# Reshaping a nanobody against a HepT family toxin

The target is a HepT family RNase toxin from a type VII toxin-antitoxin system of Oscillatoriales.

Target sequence: MDSGLVEMRLQLLNKYLKTLQDFQSVSLNEFLDSFDNQLIVERLLYLILDISLGINRHILLTDYQGFPETNELCFLELGKNGIIASDLAYNLADWIRIRDILEYQHENIDLKVVYACISRALEEYPLYMRQVNNYLNSLEVNNG

Starting nanobody, numbered sequentially along the chain: EVQLVESGGGLVQAGGSLRLSCVASGITLGSGSNAWYRQPPGNERDWVATIFGGEALYADSVKGRFTVSRDNAKNTLYLQMNSLEPEDTATYYCWDTFNLIWGQGTLVTVSS

This is the structural model for those sequences.
Amino acid sequence: MDSGLVEMRLQLLNKYLKTLQDFQSVSLNEFLDSFDNQLIVERLLYLILDISLGINRHILLTDYQGFPETNELCFLELGKNGIIASDLAYNLADWIRIRDILEYQHENIDLKVVYACISRALEEYPLYMRQVNNYLNSLEVNNG
Amino acid sequence: EVQLVESGGGLVQAGGSLRLSCVASGITLGSGSNAWYRQPPGNERDWVATIFGGEALYADSVKGRFTVSRDNAKNTLYLQMNSLEPEDTATYYCWDTFNLIWGQGTLVTVSS
């Protein structure tokens, strides 16, 4: 386990979430009317999803010798191994469809769903970060 | 076979209430993204409400009067419509965002 790498990635994730938080005061109509806001939020959501998947794969590969076949399974396997709560793992696995649409199917983006992701990300990802931090701290106690 | 089937439409007086249901089969709604749209007679299909996980969004014209919800045990999406107005007259459609599936529609007529 390279816990320093995971900690650095969690710091980036936190930075993205703090930036996303600035958009909580933007109403749905303002969001739908602003192409700039749409692009910024879409990019932030992609980065949040992408870096969390990177954290997940690192933990599973190094500590559980697992290589899940799909991105969805990466979240579910964290839940199975007790790294994050099972219900949180299930909720975050739903996000994979959003990441794929943002990366590969830009013309199929539903802006109402993107807007809903702002509040959902700001509720779910702080829990994810805290639980991953708790996991890293448990490794330090056991090692030392 | 994957289907979304709406029900609960009908004739109602202005100021009344109605609850629409959309039962999914062949897919699980879960915490995914579902929506209600409506098509007034002779007009385009307009967005009404979206639910994604525990987050709900509404068009301005229905905010405060309509509530979207989902019962995962029954695999059913709901639209509770209160304080109905004649302008709410339309065929209401259920939508699954990730599977790109429309329901057949259910007609709501609000008389003055």

All structures here, and all verdicts on whether binding rises, falls or holds, are computed rather than measured.

## CDR2, CDR3 and the target's Asp110 to Glu123 stretch

The first step puts isoleucine in place of Glu55 and serine in place of Thr97, which is predicted to be very harmful to binding. In the starting nanobody, our current lead, Glu55 (CDR2) rests against the target's Ser119, near the like-charged Glu123, and Thr97 (CDR3) meets the target's Asp110. The variant cannot be placed reliably, and these contacts do not explain why.

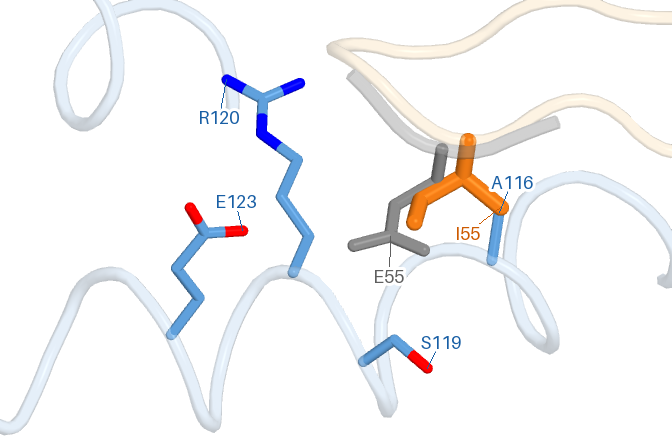
Isoleucine in place of Glu55 near the target's Ser119 and Glu123, with the old side chain gray, the new one orange and target residues blue. Here and below, any dashes link polar atoms that lie close in one sampled model; some don't hold up in repeat predictions, and the text doesn't count them.

With serine in place of Thr97 and lysine in place of Leu100, predicted affinity comes out far behind the current lead. Leu100, in CDR3, has no lasting target contact to lose. Lysine adds a charge, but without a dependable model neither change can be blamed.

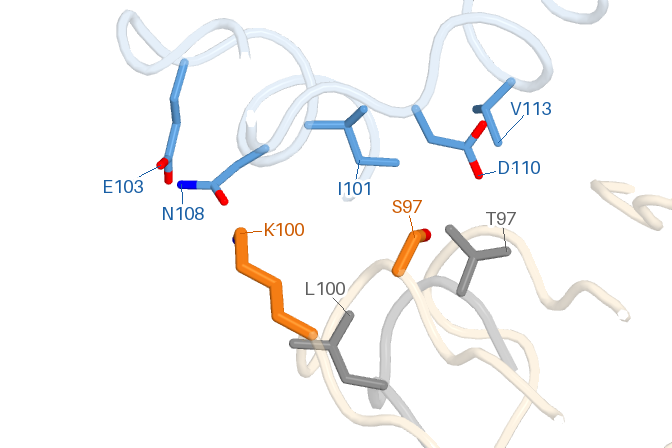
Serine in place of Thr97 and lysine in place of Leu100, with the target's Asn108 and Asp110.

Introducing tyrosine in place of Ser33, glutamine in place of Thr50 and Leu57, and arginine in place of Glu55 sharply lowers predicted affinity. No clear binding mode emerges. Leu57 (CDR2) lies against the target's Leu28, Lys112, Tyr115 and Ala116, a patch that polar glutamine may suit poorly. Ser33 (CDR1) and Thr50 (CDR2) only graze the target's Val113.

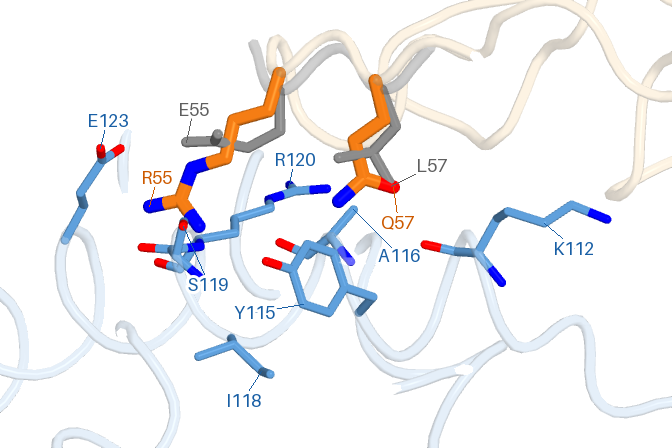
Glutamine in place of Leu57 and arginine in place of Glu55, overlaid on the lead's pose near the target's Tyr115 and Glu123.

The next step puts threonine in place of Ser31, serine in place of Gly53 and Gly54, and tyrosine in place of Phe98. The expected effect on affinity is strongly detrimental. Ser31 (CDR1) hydrogen-bonds to the target's Asp94, and Phe98 (CDR3) nestles against the target's Arg97, Ile98 and Ile101. Replacing the glycines may restrict CDR2, though the model is too uncertain to tell.

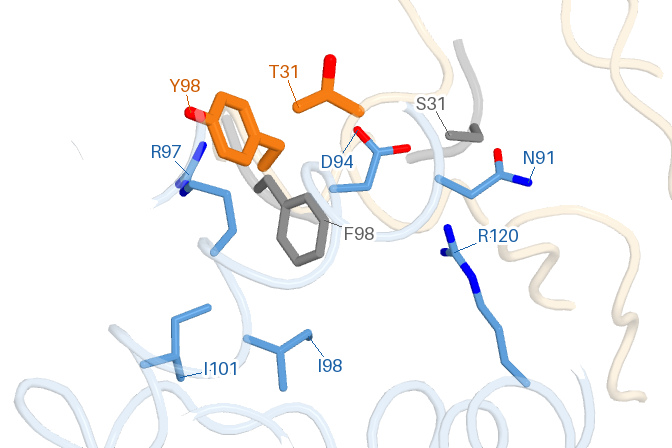
Tyrosine in place of Phe98 and threonine in place of Ser31, overlaid on the lead's pose near the target's Asp94, Arg97 and Ile98.

For tryptophan in place of Ser33 and lysine in place of Glu55, the call is that predicted binding is far down. Lysine could in principle pair with the target's Glu123, but no trustworthy complex forms. Tryptophan may be too bulky beside the target's Val113.

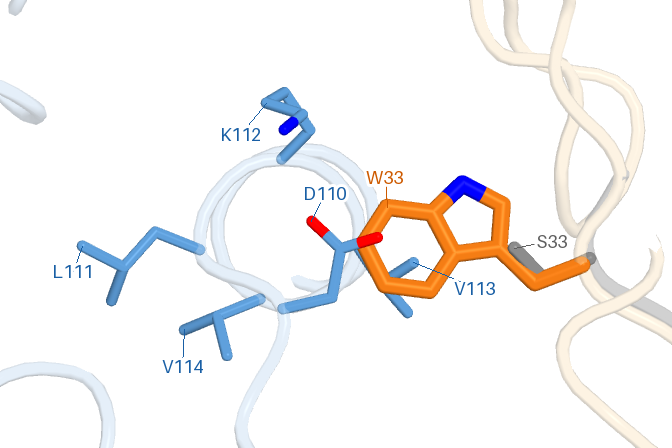
Tryptophan in place of Ser33, overlaid on the lead's pose beside the target's Val113.

Methionine in place of Glu55, valine in place of Leu57, leucine in place of Thr97 and lysine in place of Phe98 are together predicted to be very harmful. The variant's position is unresolved. Plausibly, valine reaches less of the surface around the target's Tyr115, and lysine brings positive charge toward the target's Arg97.

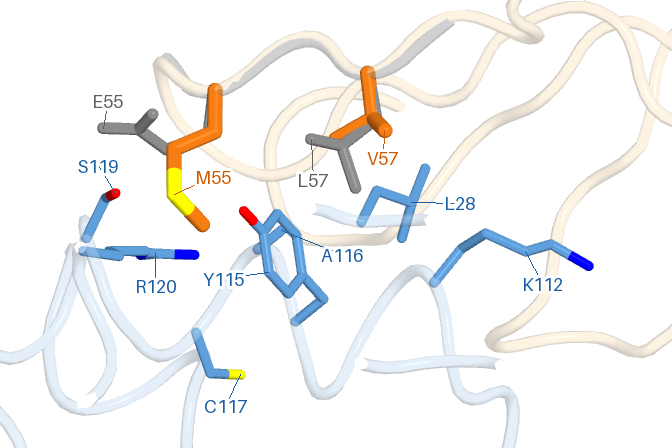
Methionine in place of Glu55 and valine in place of Leu57, overlaid on the lead's pose near the target's Tyr115 and Ser119.

With alanine in place of Ser33 and glutamine in place of Glu55, predicted affinity comes out ahead. Ala33 sits against the target's Val113, which serine only brushed. Gln55 keeps the contact with the target's Ser119, adds Arg120 and hydrogen-bonds to Glu123, so a likely repulsion becomes an attraction. Either change may contribute, and both enter the current lead.

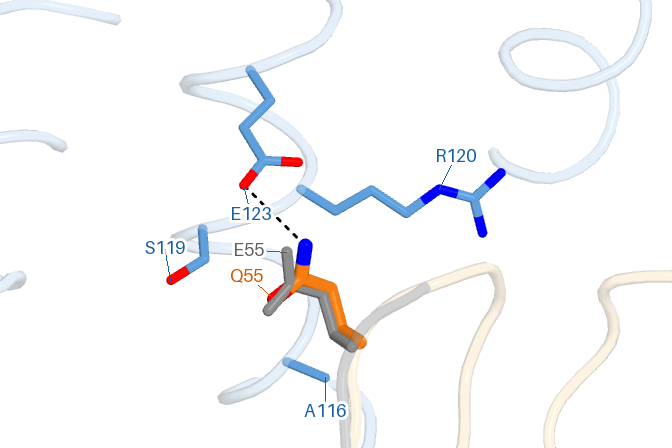
Glutamine in place of Glu55, with the target's Ser119, Arg120 and Glu123.

## Around the target's Ile98 and Val113

Introducing proline in place of Phe52 and aspartate in place of Tyr58 greatly lowers predicted affinity. Phe52, in CDR2, spans the target's Ile98, Val113, Ala116, Cys117 and Arg120, whereas Tyr58 only skims the target's Leu28. The variant finds no convincing fit, and losing the aromatic ring is the likelier cause.

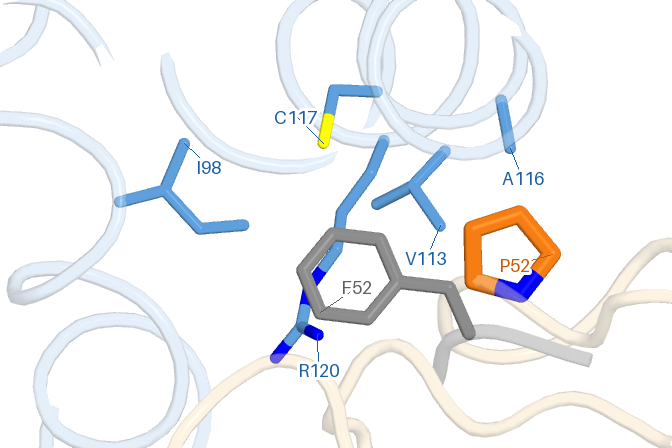
Proline in place of Phe52, with the target's Ile98, Val113, Ala116, Cys117 and Arg120.

Isoleucine in place of Ala33 and serine in place of Leu100 have a severely detrimental expected effect. In the current lead, Leu100 now touches the target's Asn108, which serine might not reach, while isoleucine may crowd the target's Val113. No reliable structure is available to settle it.

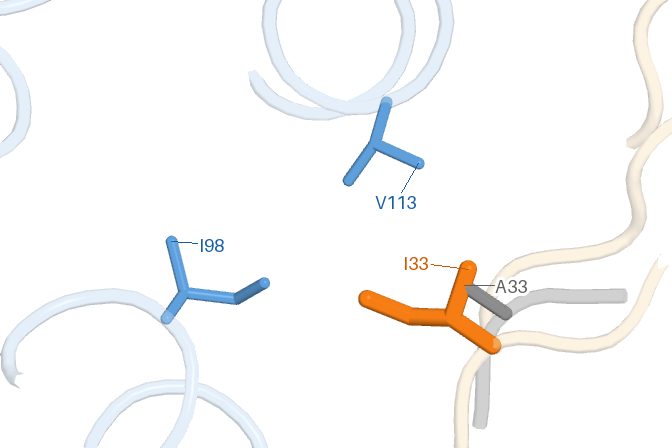
Isoleucine in place of Ala33, with the target's Ile98 and Val113.

For glycine in place of Ser31 and leucine in place of Phe52, predicted binding is down. Gly31 still hydrogen-bonds to the target's Asp94, using its backbone. Leu52 keeps the target's Ala116, Cys117 and Arg120 but loses Ile98 and Val113, suggesting that this hydrophobic surface needs a broader side chain.

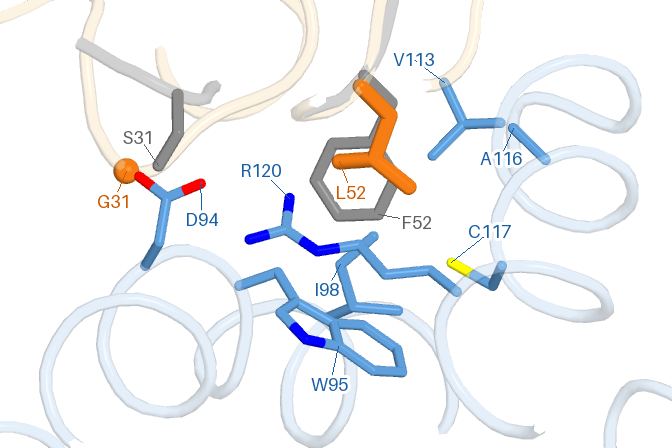
Leucine in place of Phe52 and glycine in place of Ser31, with the target's Asp94, Ile98 and Val113.

## The target's Asp110 and Asp94

Asparagine in place of Ser31, serine in place of Gly53, valine in place of Leu57 and phenylalanine in place of Thr97 are predicted to do great harm to binding. The current lead's Thr97 hydrogen-bonds to the target's Asp110 and touches Val113. Phenylalanine has no hydroxyl for that bond, but the variant's placement is unreliable and any change could be responsible.

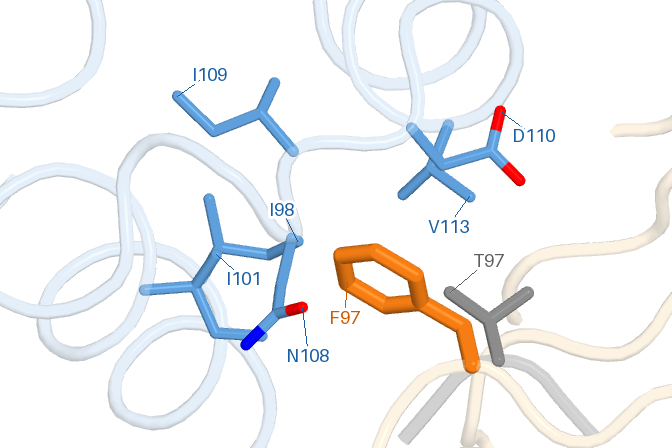
Phenylalanine in place of Thr97, with the target's Asp110 and Val113.

With asparagine in place of Thr28 and serine in place of Thr97, predicted affinity comes out ahead of the current lead. Ser97 preserves the hydrogen bond to the target's Asp110 while giving up Val113, and the binder's position 28, in CDR1, makes no lasting contact either way. The contacts do not explain the gain. Both changes are carried forward.

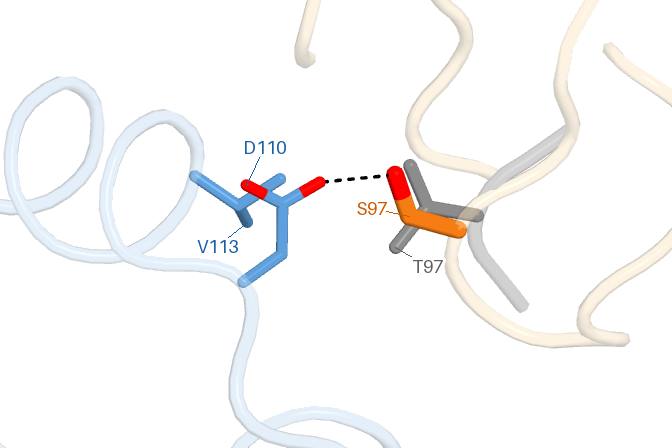
Serine in place of Thr97, with the target's Asp110 and Val113.

Introducing leucine in place of Ser31, serine in place of Gly54, isoleucine in place of Gln55 and threonine in place of Ala56 raises predicted affinity. Ser31 by now only brushes the target's Asp94. Leu31 lies against the target's Tyr90, Asn91 and Asp94, and its backbone hydrogen-bonds to Asp94 and Arg120. Ile55 trades the hydrogen bond with the target's Glu123 for contact with Ala116. Ser54 grazes that glutamate, and Thr56 stays clear.

Wider nonpolar contact may explain the gain, and all four changes join the current lead. It now holds both Ile55 and Ser97, the pair that fared badly in the first step, so their effect appears to depend on the surrounding sequence.

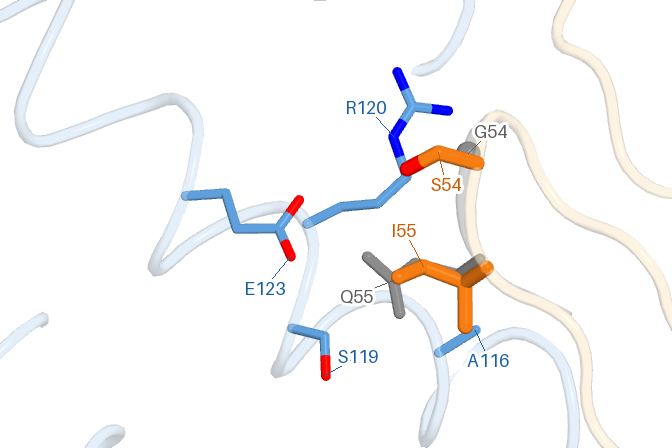
Isoleucine in place of Gln55 and serine in place of Gly54, with the target's Ala116, Ser119, Arg120 and Glu123.

For glutamine in place of Tyr58 and aspartate in place of Ser97, the expected effect is detrimental. Asp97 replaces the hydrogen bond to the target's Asp110 with a like charge, which probably repels it, and Gln58 loses a faint touch on the target's Leu28. The binder's Tyr37 gains a hydrogen bond to the target's Lys112, but Leu31 slips off the target's Tyr90.

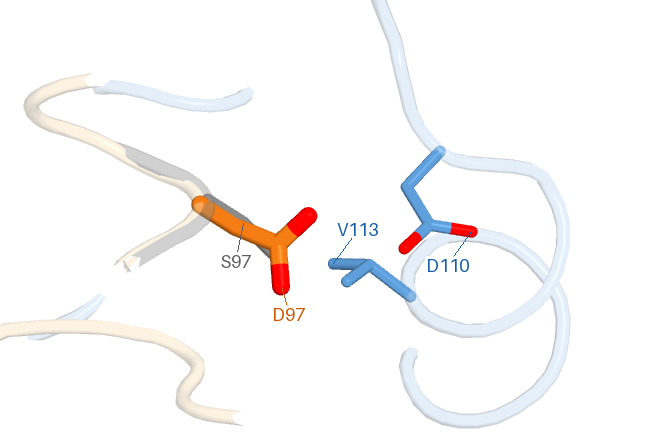
Aspartate in place of Ser97, with the target's Asp110 and Val113.

## The target's Ala116 helix and its surroundings

For phenylalanine in place of Gly53 and methionine in place of Leu57, predicted binding is steeply down. Gly53 just reaches the target's Arg120 and may have no room for a ring. Methionine may also fit the target's Lys112, Tyr115 and Ala116 less well, though no firm model shows this.

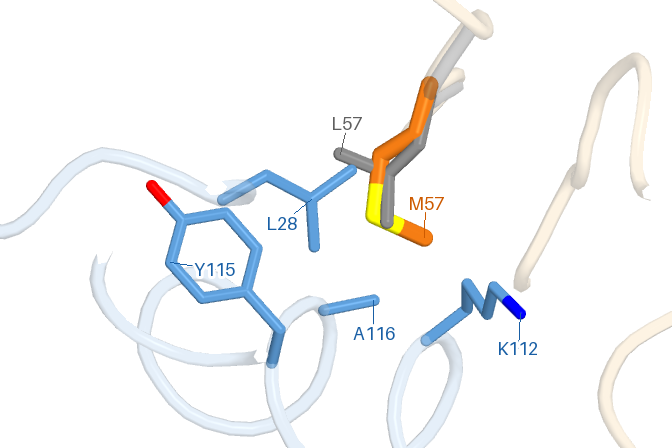
Methionine in place of Leu57, overlaid on the lead's pose near the target's Lys112, Tyr115 and Ala116.

Methionine in place of Phe52, lysine in place of Gly53, phenylalanine in place of Ile55 and tyrosine in place of Phe98 are predicted to be very harmful. The arrangement of the complex is uncertain. Flexible methionine may not match the ring of Phe52, which now also reaches the target's Trp95, and lysine may be repelled by the target's Arg120.

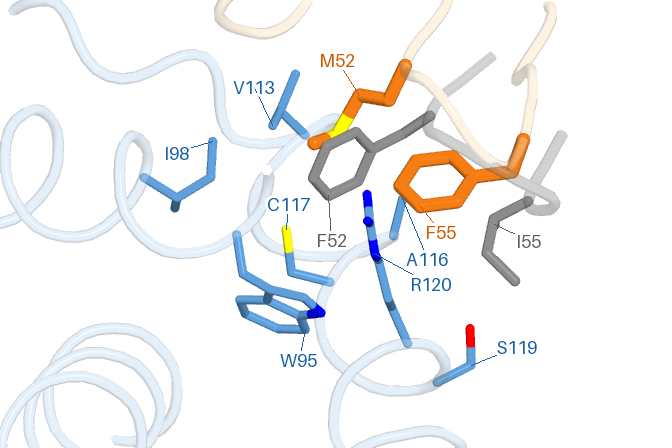
Methionine in place of Phe52 and phenylalanine in place of Ile55, with the target's Trp95, Ala116 and Arg120.

With proline in place of Gly32, serine in place of Gly53, isoleucine in place of Leu57 and leucine in place of Phe98, predicted affinity falls far behind. Pro32, in CDR1, touches the target's Ile101 but loses glycine's backbone hydrogen bond to Asp94, perhaps because proline has no amide hydrogen. Ser53 only brushes that aspartate. Ile57 loses the target's Tyr115, and Leu98 leaves the target's Arg97 and Ile98.

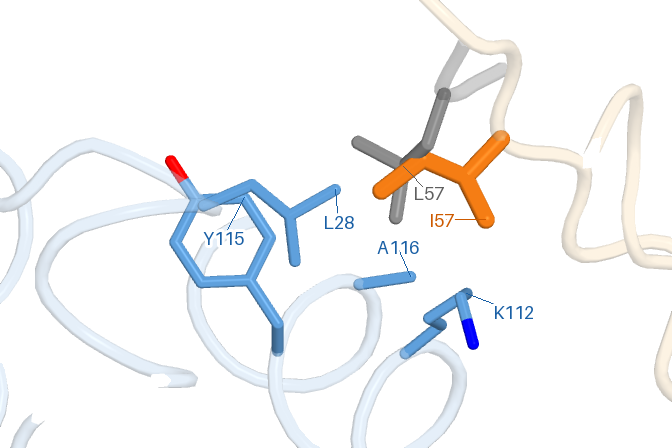
Isoleucine in place of Leu57, with the target's Lys112, Tyr115 and Ala116.

Introducing arginine in place of the binder's Trp95 and glycine in place of Ser97, both in CDR3, lowers predicted affinity. Neither new residue holds the target's Asp110, which tryptophan grazed and serine hydrogen-bonded. Phe98 gains a backbone hydrogen bond to the target's Arg97, apparently too little to compensate.

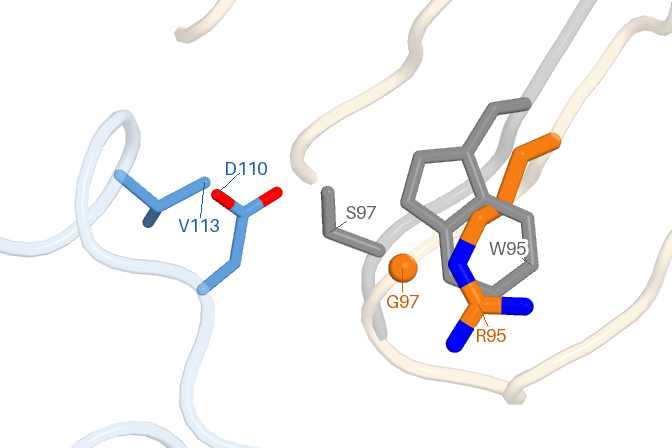
Glycine in place of Ser97 and arginine in place of the binder's Trp95, with the target's Asp110 and Val113.

## The whole interface

The best design carries Asn28, Leu31, Ala33, Ser54, Ile55, Thr56 and Ser97. It is predicted to bind far better than the starting nanobody, with a confidently modelled interface.

Final sequence: EVQLVESGGGLVQAGGSLRLSCVASGINLGLGANAWYRQPPGNERDWVATIFGSITLYADSVKGRFTVSRDNAKNTLYLQMNSLEPEDTATYYCWDSFNLIWGQGTLVTVSS

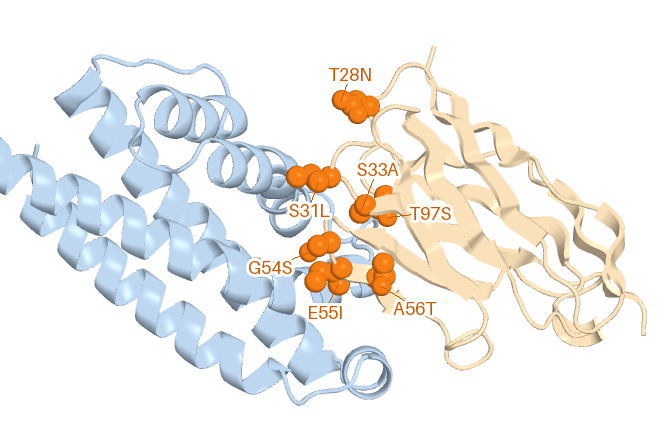
The final complex, with the target pale blue, the binder pale orange and side chains that differ from the start as orange spheres.

The predictions favor a hydrophobic core: Phe52 across the target's Ile98, Val113 and Ala116, Leu57 against the target's Tyr115, and Phe98 against the target's Arg97 and Ile98. Leu31 extends the interface to the target's Tyr90, and small Ala33 fits beside the target's Val113. Position 55 does best uncharged, as glutamine or, in the later sequence, isoleucine.

They also favor hydrogen bonds to the target's aspartates, from the backbone of Leu31 and Gly32 to Asp94 and from a small hydroxyl side chain at position 97 to Asp110. In the framework, Trp47 rests against the target's Leu28 and Lys112, and Asp60 hydrogen-bonds to the target's Asn29.

Because changes always came in groups, the warnings are inferences. The predictions disfavor bulk at binder position 33, proline at 32, negative charge at 55 or 97, and replacing Phe52, Gly53, Leu57 or Phe98.